The site considered here, on a STAS domain-containing protein from Nocardioides, poses a problem of mixed chemistry. Its largely helical surface combines aliphatic side chains, glycines that leave the backbone exposed, and positively charged arginines. A binder must cover the nonpolar parts without depriving the polar groups of partners.

The target sequence is: MTLTVRSSMSPPTVRVQVRGDLDLFSARRVGMRIDRARQQGCHQVLVDAGGVTFVNGSALGVFIRTLRALTEESGSMQFTSVSPSFERLCALTGIDTVLGLGSLTVPETPVDRGR

The starting design, a 79-residue minibinder, is: MKEELKKFAEEFLEVYKRGEYGEEFLKVFRRFTHWVAKNGSDEVIDLHSKYFNLHKYIKTPEGQKELLRMIEEILELAN

In silico complex, binder last:
Amino acid sequence: MTLTVRSSMSPPTVRVQVRGDLDLFSARRVGMRIDRARQQGCHQVLVDAGGVTFVNGSALGVFIRTLRALTEESGSMQFTSVSPSFERLCALTGIDTVLGLGSLTVPETPVDRGR
Amino acid sequence: MKEELKKFAEEFLEVYKRGEYGEEFLKVFRRFTHWVAKNGSDEVIDLHSKYFNLHKYIKTPEGQKELLRMIEEILELAN
């Protein structure tokens, strides 16, 4: 799936929506968007990753660096939504506690299937 | 710290020696992830990212060879 990244700045907050496959290349694009927002005064980053279909480990390294840089500036990065597959990969490797995903509501609402 | 890197390399080597490529590998790798996120230099973060998906193929001969390579790279950064 082709990656799409959309961002919206409302200083001190930037909201970044990511959909599709997170690999090294696409994760760098996400990181660059966040870095630009930081340079423009956005120290509070909200990431909507509910549409992420695949995650490469190289992509998560980008998020580790971004989180550390924001922490050094007394900012924050929070995930507002994550896909089930993204959450599972993070849990398998332990990155979920680093990224604070344990407090998120999984985007899996009750299935409204007939009966 | 270089001593903590050496301890992770030793733990991964024990995984290799015992052939415990399932939950035991994941336990060590998760602790490594947490340590890297809090304490890792840029080089250590890059190493961690390079091997992040090793769990998917660690049960193959190619994956086991990659585990040994990761151990060597950790030890190089620990010097």
């Amino acid at each position: 799936m082709t990656l799409t990244v959309r961002s919206s700045m409302s200083p001190p907050t930037v909201r970044v929506q990511v959909r599709g496959d997170l690999d090294l290349f696409s994760a760098r694009r996400v990181g660059m968007r966040i870095d630009r927002a930081r340079q423009q005064g956005c120290h509070q980053v909200l990431v909507d990753a509910g549409g992420v279909t695949f995650v490469n480990g190289s992509a998560l390294g980008v998020f580790i660096r971004t989180l550390r840089a924001l922490t050094e500036e007394s900012g924050s990065m929070q995930f507002t939504s994550v896909s089930p597959s993204f959450e599972r990969l993070c849990a398998l490797t332990g990155i979920d506690t680093v990224l604070g995903l344990g407090s998120l509501t999984v985007p899996e609402t009750p299935v409204d299937r007939g009966r | 710290m270089k001593e903590e890197l050496k301890k992770f390399a030793e733990e991964f080597l024990e995984v290799y020696k015992r052939g415990e490529y399932g939950e035991e590998f994941l336990k060590v790798f998760r602790r490594f992830t947490h340590w890297v996120a809090k304490n890792g230099s840029d080089e250590v973060i890059d190493l961690h990212s390079k091997y992040f998906n090793l769990h998917k193929y660690i049960k193959t001969p190619e994956g086991q060879k990659e585990l040994l390579r990761m151990i060597e790279e950790i030890l190089e950064l620990a010097n």

All structures and effects described below are computed from models of the interface, not measured. Initially, the binder's second helix lies against target residues L92 to V98, while its third helix and the preceding loop reach G57, L60, R65 and R68. Each candidate is made from and compared with the baseline, the best design up to that point.

The first candidate, L26Y+R30F+A37T, is predicted to impair binding. In the baseline, binder R30 and A37 hydrogen-bond to the target's L92 backbone and R68, respectively. Phenylalanine cannot donate arginine's hydrogen bond, but the complex is too uncertain to show which substitution matters.

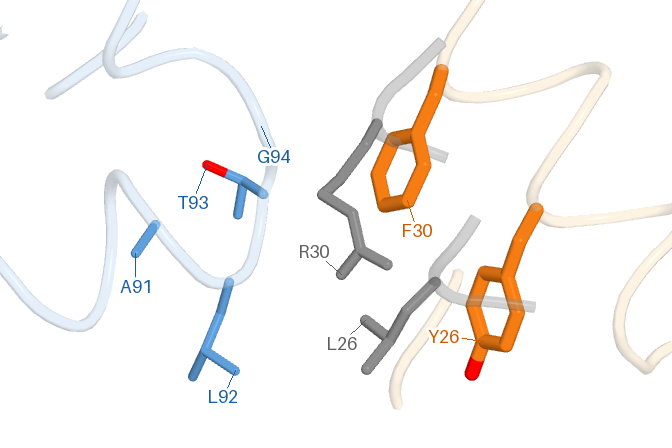
R30F and L26Y beside target A91 to G94, with old side chains gray, new ones orange and target residues blue. Throughout, dashed lines are the polar contacts of just the one model drawn; the text follows the consensus of the predictions, so the two can differ.

With N53Q, predicted affinity rises sharply. Both amides, on the binder's third helix, only graze target N56, G57 and L89, and binder H34 loses its hydrogen bond to target T97. The extra methylene may position the amide better, although the contacts do not explain the gain. This candidate becomes the baseline.

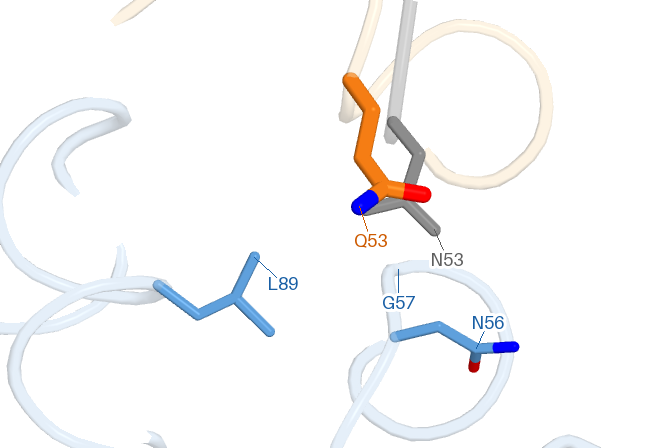
N53Q with target N56, G57 and L89.

L26V+H48N+S49E is predicted to be strongly deleterious, and no reliable complex emerges. Binder L26 had rested on target L92, which valine may be too short to reach. Binder S49 lay near target G57, S58 and G61, where a larger, charged residue may fit poorly.

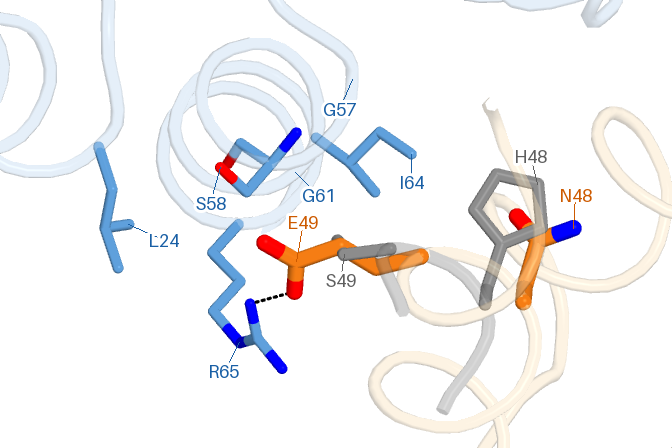
S49E and H48N near target G57, S58, G61 and I64.

For D42K+H48Y+H55V, predicted binding is weaker. The new tyrosine packs against target I64 and the valine against L92 and T93, where the histidines made little or no contact. However, binder D42 had formed a salt bridge and a backbone hydrogen bond with target R65, and lysine keeps neither. Placing like charges together plausibly outweighs the added packing.

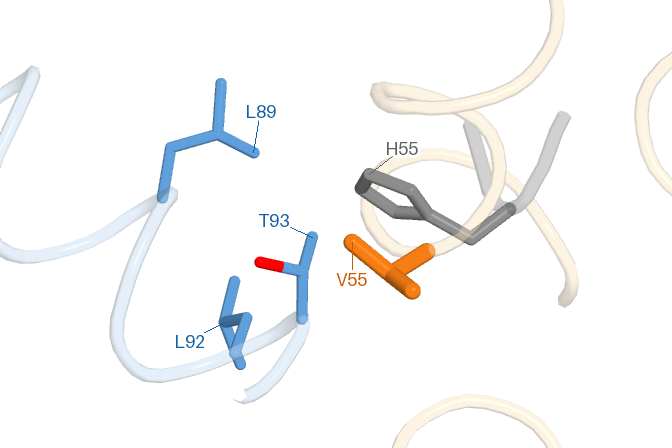
H55V with target L89, L92 and T93.

Predicted affinity falls steeply with N39G+H48L+F52E, whose placement on the target is uncertain. Binder F52 had covered target G57, L60, L89, T93 and I95. Burying a carboxylate there would be costly, and glycine could also loosen the end of the second helix.

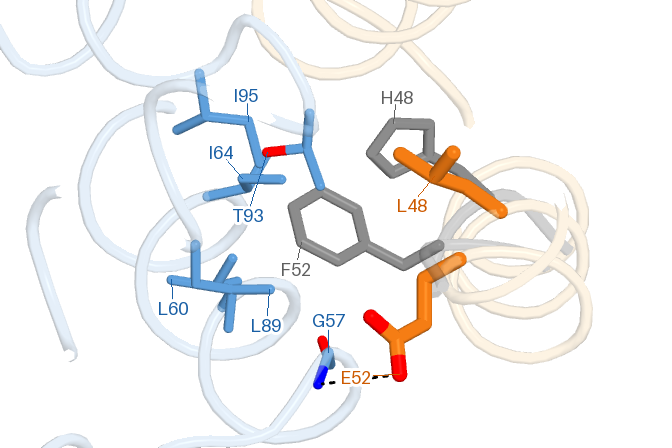
F52E and H48L near target L60, I64, L89 and I95.

Y21F+F52L+Q53G is predicted to impair binding severely. Binder position 21 remains off the interface, leucine loses the ring's contacts with target L89 and I95, and glycine has no steady partner. Given the earlier effect of Q53, its removal is a likely contributor, especially as glycine favors helices poorly.

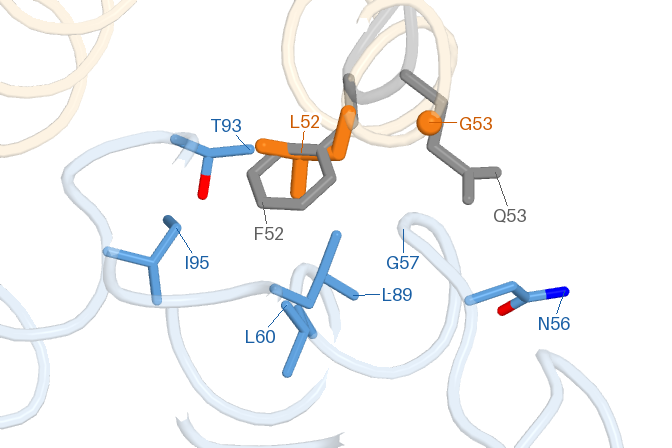
F52L and Q53G near target N56, G57, L89 and I95.

G40Q+D42L+D46W gives much weaker predicted binding and no dependable model of the complex. It removes both binder aspartates that paired with target R65, together with the loop glycine whose backbone bonded to target R68. Lost charge complementarity is a reasonable, though unisolated, cause.

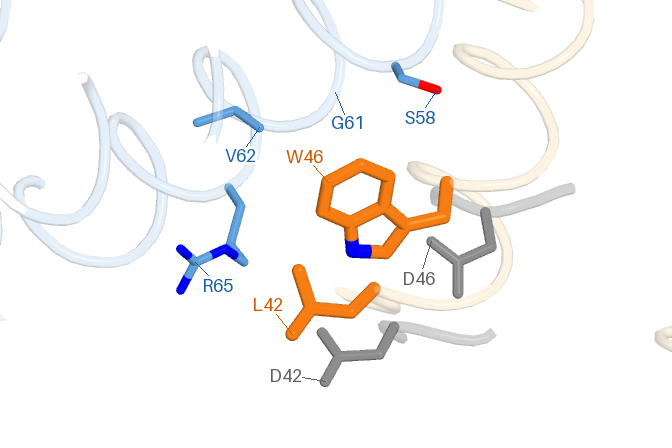
D46W and D42L near target G61, V62 and R65.

F52A alone is predicted to be neutral, so the baseline stands. Of the ring's target partners, alanine retains only G57. Meanwhile, binder R30 gains a hydrogen bond to the target's A91 backbone, H34 regains target T97, and S49 packs on target S58. These adjustments may compensate, suggesting that the ring is dispensable despite its broad contact.

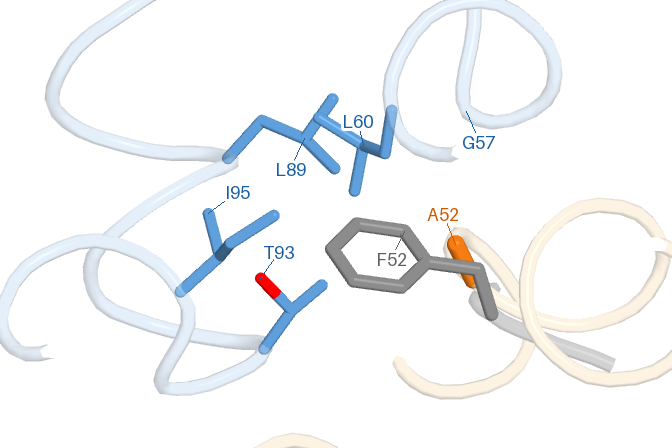
F52A with target G57, L60, L89, T93 and I95.

L26E+N39D+S49E is predicted to be highly deleterious. No bound arrangement is well defined, but the substitutions would bring acids toward the target's nonpolar L92 and its glycines G57 and G61. Both candidates containing S49E fare badly, although each also replaces binder L26.

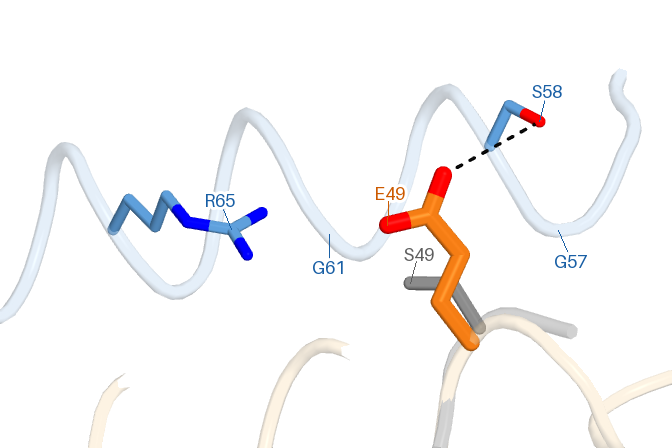
S49E near target G57, S58, G61 and R65.

Y21D+H48W+H55F is predicted to improve binding. Binder H48 had no steady partner, whereas tryptophan packs against target L60, I64 and I95. Phenylalanine turns marginal contact at binder position 55 into packing on target L89, L92 and T93. Since D21 makes no stable contact, the gain probably reflects burial of nonpolar surface by the two rings. All three substitutions enter the baseline.

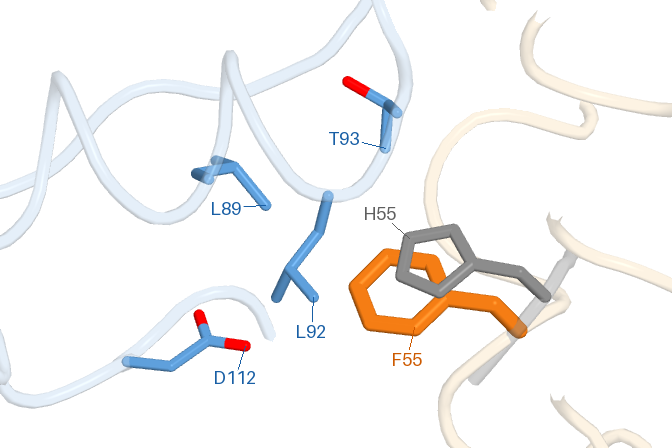
H55F near target L89, L92 and T93.

With A37L+F52W+Q53R, predicted affinity drops greatly, and the binder cannot be placed with confidence. Larger side chains replace A37, which sat against target V98, and F52, which lay on target G57 and L60, while Q53 gives way to a cation. Crowding is possible, but the cause is unresolved.

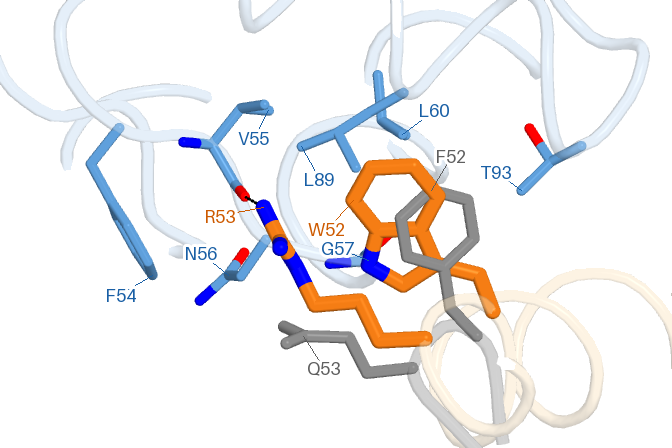
F52W and Q53R near target N56, G57, L60 and L89.

F52A+K56E+M70F is predicted to be beneficial and becomes the baseline. Alanine only brushes target G57 and T93, and binder positions 56 and 70 have no steady target contact before or after. Elsewhere, binder R30 gains the bond to the target's A91 backbone, I45 packs on target I64, and Q53 on target N56. Removing the ring may let the helices settle now that W48 covers some of the same surface, but indirect effects of the other substitutions cannot be excluded.

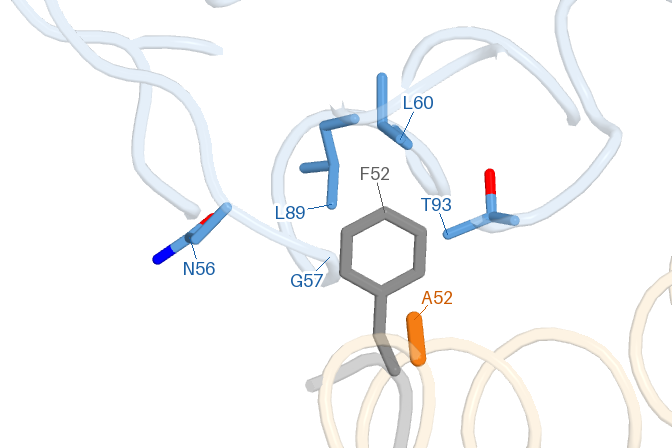
F52A with target N56, G57, L60, L89 and T93.

E43D leaves predicted affinity essentially unchanged and is not retained. Neither acid engages the target steadily from this third-helix position, and the charge is conserved.

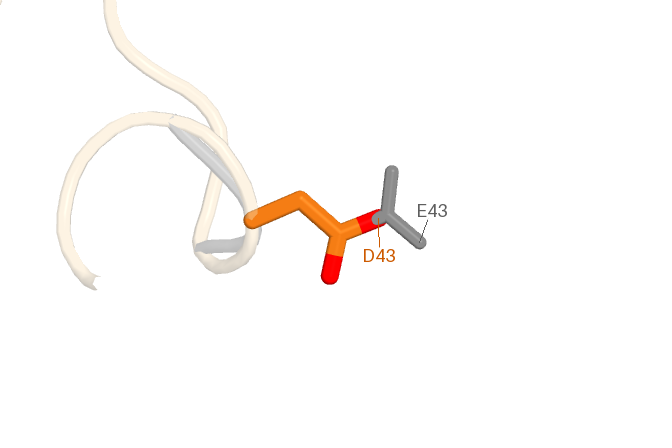
E43D, with no target residue close enough to be drawn.

Predicted binding weakens with L26W+F29Y+R30K. Tryptophan trades leucine's packing on target L92 for a hydrogen bond to its backbone, and tyrosine still rests on target T93. Lysine keeps contact with target G94 but loses arginine's bonds to the A91 and L92 backbone, perhaps because its amine cannot span neighboring carbonyls as a guanidinium can.

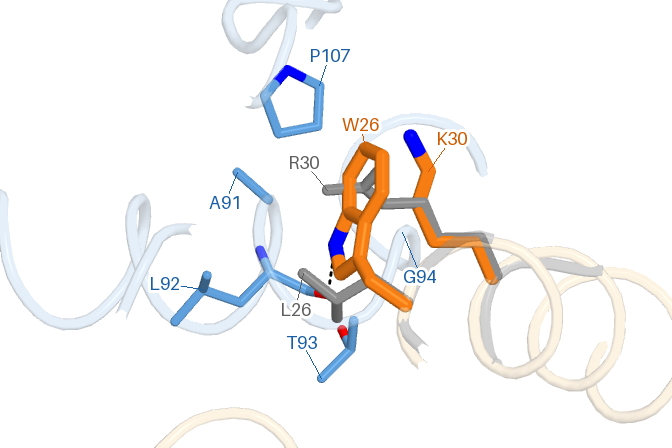
R30K and L26W near target A91 to G94, with the old binder laid onto the new pose.

R30W+A37M+D46Y is predicted to be markedly deleterious. Methionine extends the packing at binder position 37 from target V98 to I64 and I95. Tryptophan, however, keeps the bond to target L92 without that to A91, and tyrosine forfeits the salt bridge with target R65. The added bulk appears not to repay these losses, and packing by binder T33, I45 and F55 also diminishes.

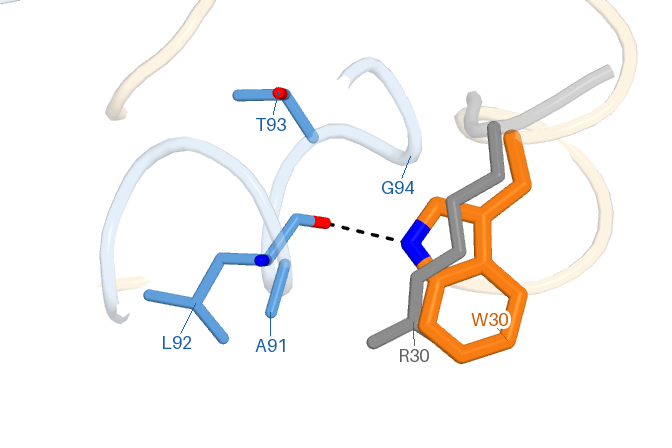
R30W with target A91, L92, T93 and G94.

For F29Y+H34N+D46E, predicted affinity falls. Tyrosine preserves the packing on target T93, and glutamate the salt bridge with target R65. Asparagine loses histidine's hydrogen bonds to target T97 and the G94 backbone, the likeliest explanation, although binder Q53 also loses a bond to the target's G57 backbone.

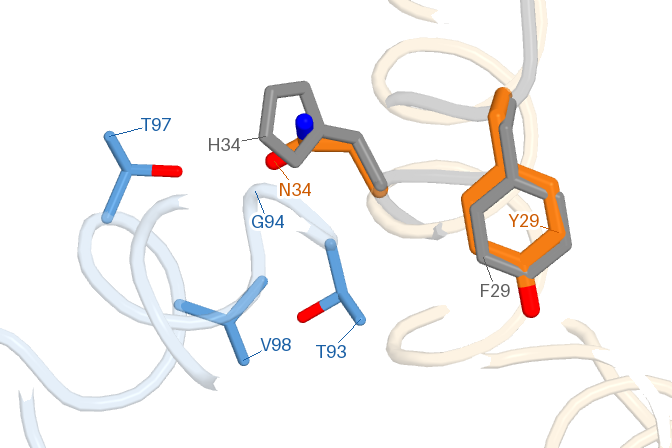
H34N and F29Y near target T93, G94, T97 and V98.

The best design overall therefore carries Y21D+H48W+F52A+N53Q+H55F+K56E+M70F. Its interface is modelled with confidence, and its predicted binding is much stronger than that of the starting design.

Its sequence is: MKEELKKFAEEFLEVYKRGEDGEEFLKVFRRFTHWVAKNGSDEVIDLWSKYAQLFEYIKTPEGQKELLRFIEEILELAN

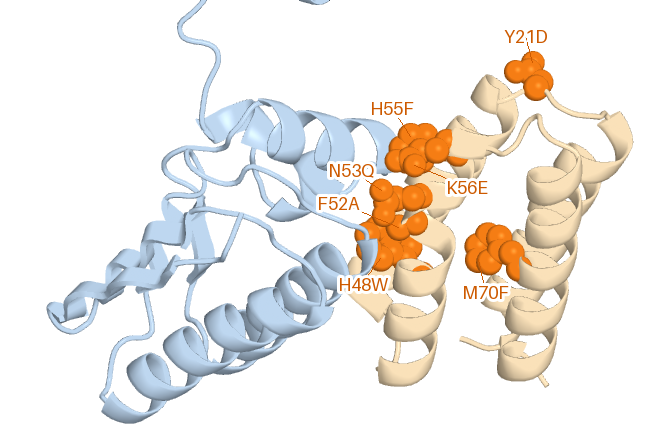
The final complex, with the target pale blue, the binder pale orange and side chains that differ from the start as orange spheres.

The predictions favor a binder that combines aromatic packing with specific polar contacts. Large nonpolar rings suit binder position 48, against target L60, I64 and I95, and position 55, against target L89 and L92, with L26, F29 and I45 supplying further packing. Binder R30, T33 and H34 provide hydrogen bonds to the target backbone from A91 to G94, while acids at 42 and 46 pair with target R65. Glutamine at 53, beside target N56 and G57, gives the clearest individual gain, and alanine suffices at 52.

The predictions disfavor removing the acids facing target R65, replacing binder R30 or H34, enlarging A37, and introducing carboxylates at 26, 49 or 52. Because these cautions derive from combined substitutions, their individual weights remain uncertain.